Side-chain changes in a minibinder against a PKD domain-containing protein

The target is a PKD domain-containing protein from Paenimyroides.

Target sequence: MRIIGFFSIVILFITACSKDESEHVADCFGQSLFANVHHEISNENSKTVNLNVTYSSTTHTLKNTIKWNYGDGITETVTGTSTSHTYAKAGSYTVIASVSLVDPNCTFDIKESVVVQ

Starting binder: DSDEIDFELYKIFKKFFKEYKKAEKSGKKEELLEGIEELLEELEKIKEKVEKEDSDDNPQNLWKIAQVKALLESAKDALQ

In silico complex, binder last:
Amino acid sequence: MRIIGFFSIVILFITACSKDESEHVADCFGQSLFANVHHEISNENSKTVNLNVTYSSTTHTLKNTIKWNYGDGITETVTGTSTSHTYAKAGSYTVIASVSLVDPNCTFDIKESVVVQ
Amino acid sequence: DSDEIDFELYKIFKKFFKEYKKAEKSGKKEELLEGIEELLEELEKIKEKVEKEDSDDNPQNLWKIAQVKALLESAKDALQ
Repeated sequence: MRIIGFFSIVILFITACSKDESEHVADCFGQSLFANVHHEISNENSKTVNLNVTYSSTTHTLKNTIKWNYGDGITETVTGTSTSHTYAKAGSYTVIASVSLVDPNCTFDIKESVVVQ
Repeated sequence: DSDEIDFELYKIFKKFFKEYKKAEKSGKKEELLEGIEELLEELEKIKEKVEKEDSDDNPQNLWKIAQVKALLESAKDALQ
């Protein structure tokens, strides 16, 4: 018996019964490798992070909204590829950007470690 | 450069998927297992390169490497 979790996408991939379904999952996973989150701590406020997504594919297009989970209990859906967030406390946070493709229609997460002081 | 790592990981994934589809058609699991082991070795070399660069992008690159590794190891386990 295998534990479901970090390997859930792999289990779907291996157990996919149709050619079309397996190719959709493979396309989504492969495209997720070309997306990145970058951050920069604000020069004006050491608890403010500026975040942006880059996507280096020439064959696929991101949807124009990104859902951000800032790791402090705050989430936000933003139009465009950039956002800014101010933390109440210094600390280390894991930011998650949930990014979607236009075609195939799928969503994947990108994690970014942020430390603010 | 993170763009170079992204493409290297993509190539590993595409080689895996090609071998997976080939094994699915032929039923020859041994060739897929051998291919997976070769890809895991390539992936380890990419990991070592990332670890030597000491870049701000390393945590994100290491997470991507871990995702590709998890895929390969899960497929290997399923074939045994």

All structures and effects on binding described here are computed predictions, and none has been measured.

Under F16L, Q60E and A66Q, the interface with the target is predicted to become much weaker, and the mutant has no reliable pose. Binder F16 and A66 make no steady contact, whereas Q60, on the third helix, packs against target N36, V37 and I110 and hydrogen-bonds to E112 and the backbone of V37 and K111. Glutamate cannot donate hydrogen bonds as the amide does, and it puts a negative charge near E112. This is a plausible cause, though the other mutations may contribute.

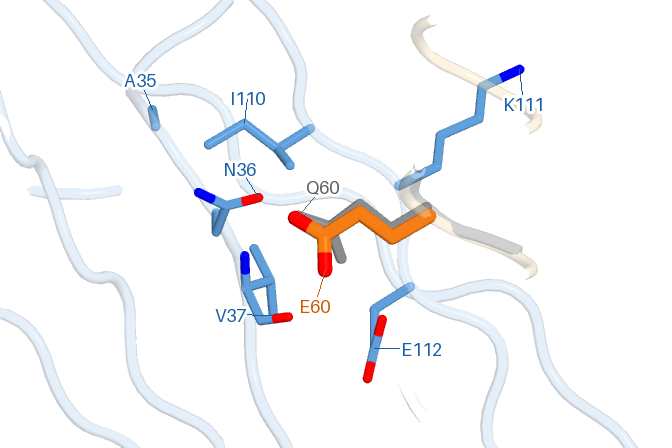
Q60E, laid onto the earlier design's pose, with the old side chain gray, the new one orange and target residues, including V37, K111 and E112, blue. Throughout, dashed lines are the polar contacts of just the one model drawn; the description keeps to bonds found in a majority of the models.

D3A and D6N may render the binder more potent than the starting design. Position 3 only grazes target S56 in either form. N6, on the first helix, keeps the aspartate's packing on target L33 and F34 and its hydrogen bond to N36, and adds bonds to S56 and the F34 backbone. An amide can donate to a backbone carbonyl, which may explain the gain. Elsewhere, binder D57 bonds to target H38 and Q60 to target N36, while binder Y20, W63 and L71 lose contacts. Both mutations are carried forward.

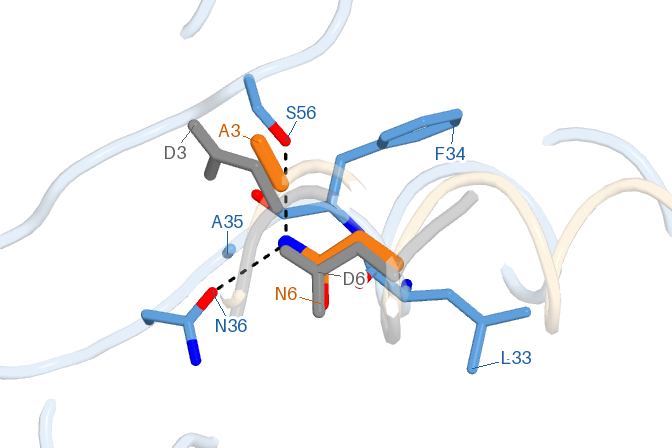
D6N and D3A, with target L33, F34, N36 and S56.

If the binder takes on F7Y, L9N and Y10K, its engagement with the target will likely be severely impaired. No dependable pose emerges. Binder F7 and Y10 normally pack on target F34, with Y10 also covering G30, while L9 brushes L33. All three replacements are more polar, so they probably suit this hydrophobic patch poorly.

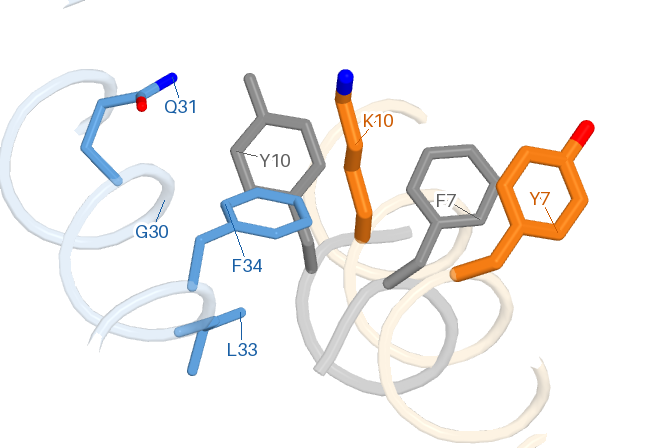
Y10K and F7Y, with target G30, L33 and F34.

With S2D, F13L and V68I, the predicted interface is far weaker. Binder F13 lies across target A26, F29 and G30, but leucine reaches only F29 and L33. The small alanine and glycine leave a shallow surface that a broad ring may cover better. Binder I68 keeps the valine's packing on target F29 and L33, and position 2 stays marginal. Binder N6 also loses its bond to the target's F34 backbone, so the decline cannot be assigned to one change.

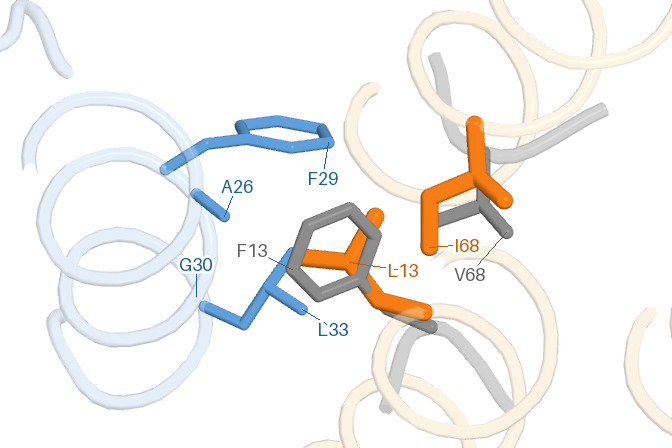
F13L and V68I, with target A26, F29, G30 and L33.

D57Y and Q60W are expected to make the binder far less potent than the best design so far, and the model cannot place it with confidence. Binder D57 ordinarily hydrogen-bonds to target H38, and Q60 to target N36, E112 and the V37 backbone. Bulky rings are probably unable to reproduce this closely spaced polar network.

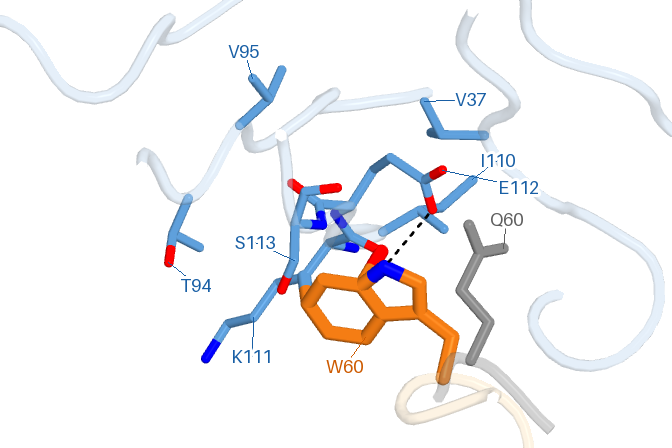
Q60W, with target V37, I110, K111 and E112.

If L9A and K64R are introduced, engagement will likely be greatly impaired, again without a settled pose. Binder K64 packs on target L33 and hydrogen-bonds to N36 and the backbone of L33 and A35. Arginine keeps the charge, but its wide, flat end may not fit where lysine's compact amino group does. L9 has little contact to lose, although shortening it could affect the binder's own packing.

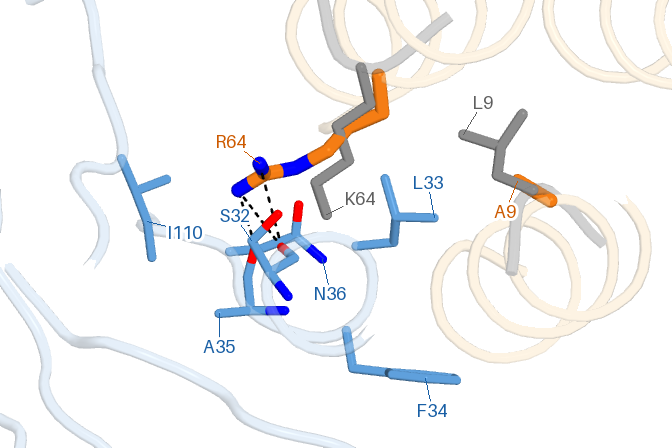
K64R and L9A, with target L33, A35 and N36.

Under Y20F and D57E, the interface is predicted to weaken. Binder F20 packs on target I14, where the tyrosine has no steady contact, but the longer E57 gives up the hydrogen bond to target H38. Binder N6 loses its bonds to target S56 and the F34 backbone as well. Added contacts from binder Q60, W63 and L71 apparently do not make up for these polar losses.

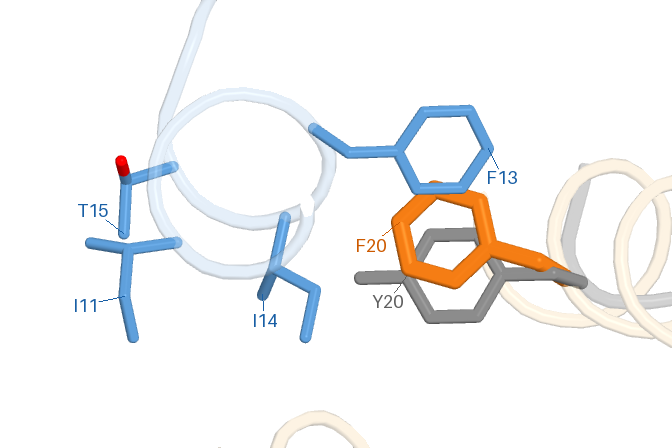
Y20F, with target I11, F13, I14 and T15.

N6Q, F7L and Y20V may leave the binder less potent than the best design so far. Binder Q6 still bonds to target N36 and S56 but no longer to the F34 backbone, and L7 only skims the F34 that phenylalanine packs against. Position 20 stays out of steady contact. Binder Q60 loses its bond to target N36 and K64 its bond to the L33 backbone, suggesting that the longer amide at position 6 may unsettle its neighbors.

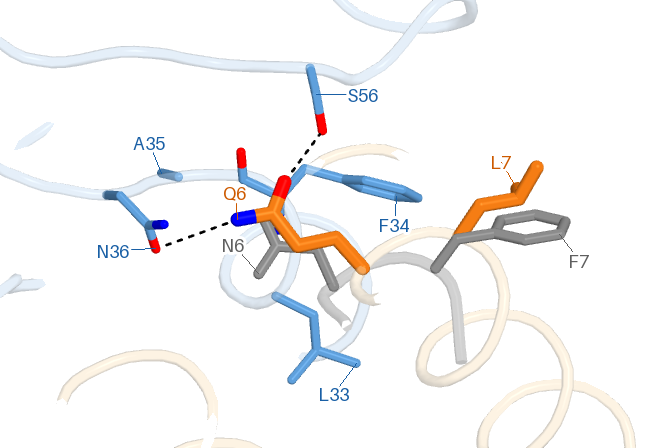
N6Q and F7L, with target L33, F34, N36 and S56.

Should the binder acquire Y10F, E24Y and Q60V, its predicted engagement is severely impaired and its pose uncertain. Phenylalanine retains the ring that binder Y10 lays on target G30 and F34, and E24 has no steady contact. Valine, however, can make none of Q60's side-chain hydrogen bonds. That makes Q60V the likeliest cause, without showing that Y10F is harmless.

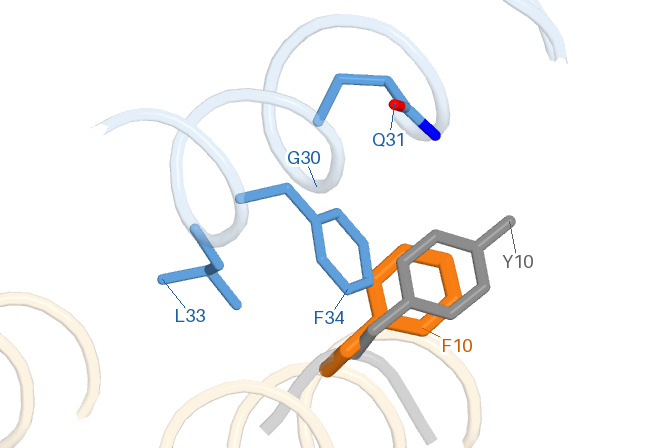
Y10F, with target G30, Q31, L33 and F34.

With Y20H and Q60N, the modelled interface becomes much weaker. Binder H20 gains packing on target I14 and T15. N60 still bonds to target E112 and the V37 backbone, but loses the bond to N36 and the packing on V37. Binder D57 lets go of target H38, and N6 of target S56 and the F34 backbone. Glutamine's length may therefore matter as well as its amide.

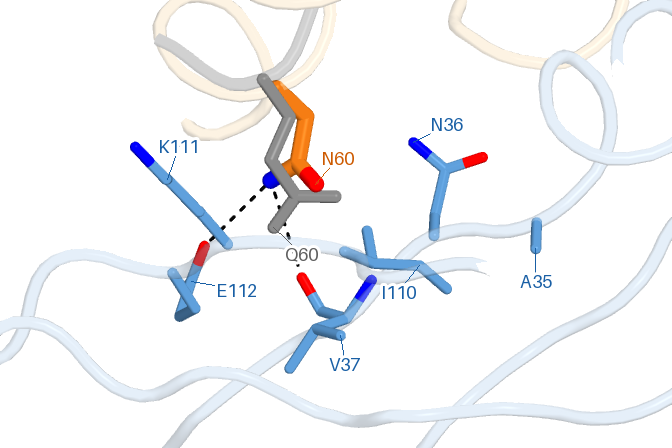
Q60N, with target N36, V37 and E112.

F13A, Y20D and A78L may lower the binder's potency relative to the best design so far. Binder A13 keeps contact with target F29 but uncovers A26 and G30. D20 makes no steady contact, while L78 gains packing on target I14. The pose shifts, binder D57 loses target H38, and N6 loses target S56 and the F34 backbone. The ring at position 13 may help to hold the binder in register.

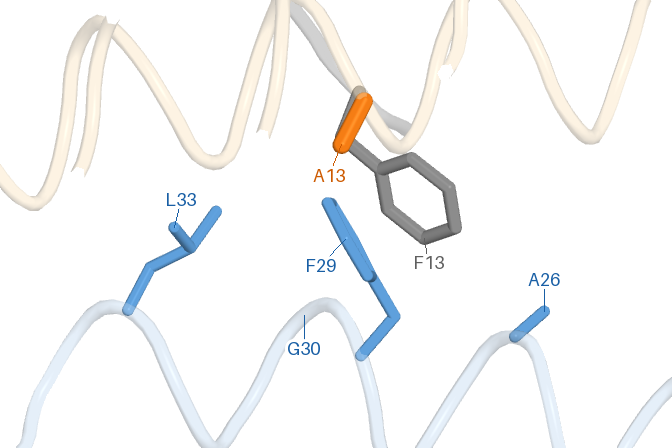
F13A, with target A26, F29 and G30.

If the binder takes on S2T, F7L and L71V, its engagement will likely be enhanced. Binder L71 hardly reaches target F29, whereas V71 packs on both F29 and I9, perhaps because the compact, branched side chain seats better between them. Binder T2, like the serine, only grazes target N36. L7 now packs on target F34, so leucine can serve here despite its part in an earlier mutant with weaker predicted binding. Binder N6 loses its bond to the F34 backbone, which is thus not indispensable. V71 is the most plausible source of the gain, and all three mutations are carried forward.

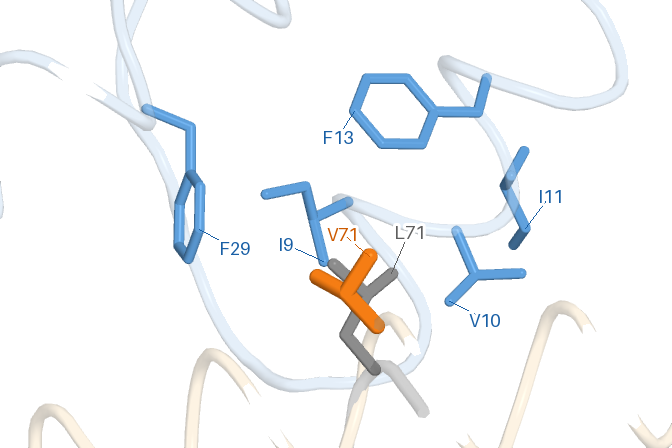
L71V, with target I9, F13 and F29.

Under F17W, E48K and N61H, the interface is predicted to become neither stronger nor weaker. Binder W17 keeps the phenylalanine's packing on target S22, E23 and A26, reaches I14, and hydrogen-bonds to E23. Binder K21 trades a hydrogen bond to target S22 for a salt bridge with E23. Position 48 stays clear of the target, and position 61 only brushes its N36. The added contacts bring no evident benefit, and the best design so far is retained.

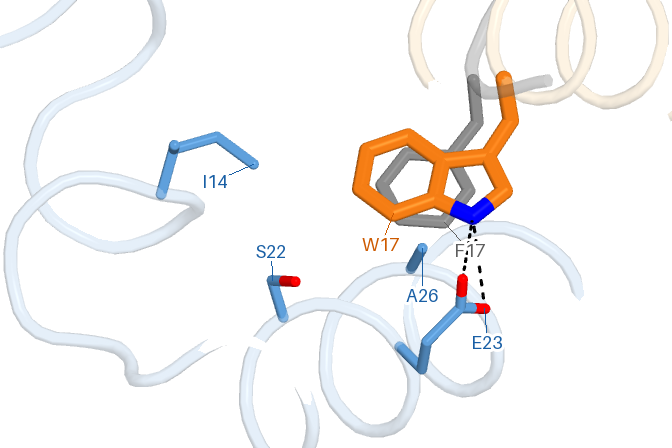
F17W, with target I14, S22, E23 and A26.

L9Y, F13L and A66N are expected to leave the binder much less potent than the best design so far, with no trustworthy pose. Leucine again replaces the ring that covers target A26, F29 and G30, and both mutants containing it fare very poorly. Binder L9 and A66 contribute little or no direct contact, but their replacements could disturb the helices, so F13L is not isolated as the cause.

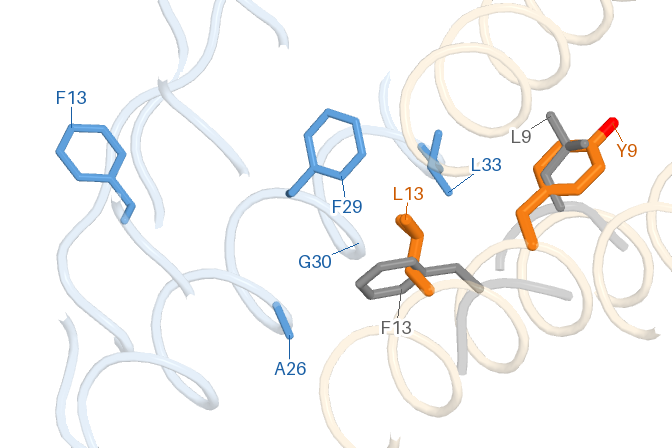
F13L and L9Y, with target A26, F29, G30 and L33.

If N6H and F17M are introduced, engagement will likely be impaired. Binder H6 bonds to target N36, S56 and the F34 backbone, in place of the asparagine's bonds to N36 and the L33 backbone. Binder Q60 meanwhile loses target N36 and K64 the L33 backbone, just as they do alongside Q6. Binder M17 packs only on target A26, giving up S22 and E23. Crowding around position 6 and the loss of a ring at 17 are both plausible causes.

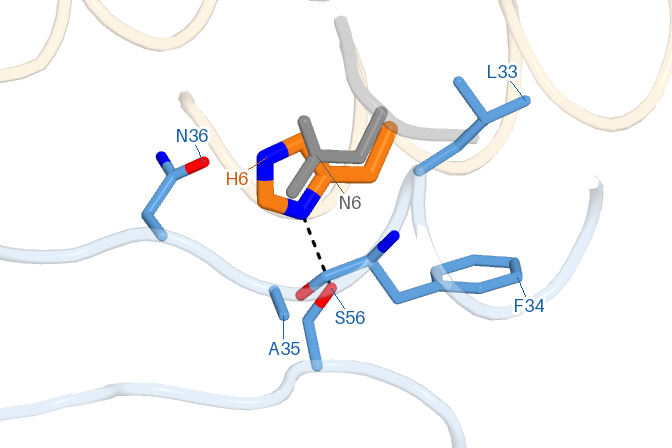
N6H, with target L33, F34, N36 and S56.

With E8M and F17W, the predicted interface stays about as strong as before. Position 8 has no steady contact in either form. Binder W17 again packs on target S22, E23 and A26 and bonds to E23, and K21 again switches from target S22 to E23, while binder N6 loses its bond to the L33 backbone. Tryptophan appears tolerated without being an advantage, and neither mutation is kept.

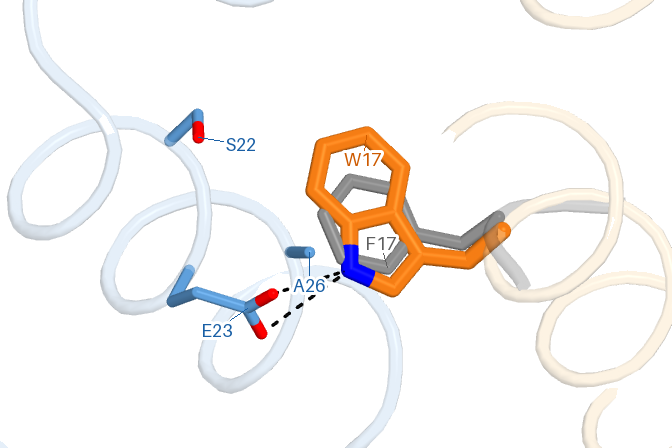
F17W, with target S22, E23 and A26.

The best design overall carries S2T, D3A, D6N, F7L and L71V. It has a confidently modelled interface and is predicted to bind better than the starting design.

Final binder: DTAEINLELYKIFKKFFKEYKKAEKSGKKEELLEGIEELLEELEKIKEKVEKEDSDDNPQNLWKIAQVKAVLESAKDALQ

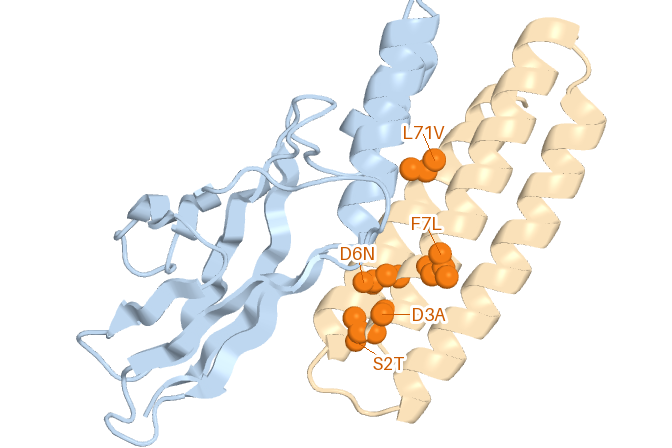
The final complex, with the target pale blue, the binder pale orange and side chains that differ from the start as orange spheres.

For this target, the predictions favor a binder that covers the helical surface from S22 to F34 with hydrophobic side chains and meets the adjoining strands with precisely sized polar ones. On the binder's first helix, they favor leucine or phenylalanine at 7 and tyrosine at 10 against target F34, phenylalanine at 13 over A26, F29 and G30, and phenylalanine or tryptophan at 17. On the third helix, valines at 68 and 71 pack against target F29. The preferred polar set is binder N6 and K64 at target N36 and the nearby backbone, D57 at target H38, and Q60 spanning target N36, V37 and E112.

The predictions argue against replacing binder Q60, shrinking F13, putting more polar residues against target F34, or enlarging positions 6, 57 and 64. Every mutant altering binder L9 or A66 also fares badly, though always alongside a change to a contact residue, and new contacts with target I14 never accompany an improvement. Since the mutations come in groups, these preferences are inferences, best supported where a pattern recurs, as at positions 13 and 60.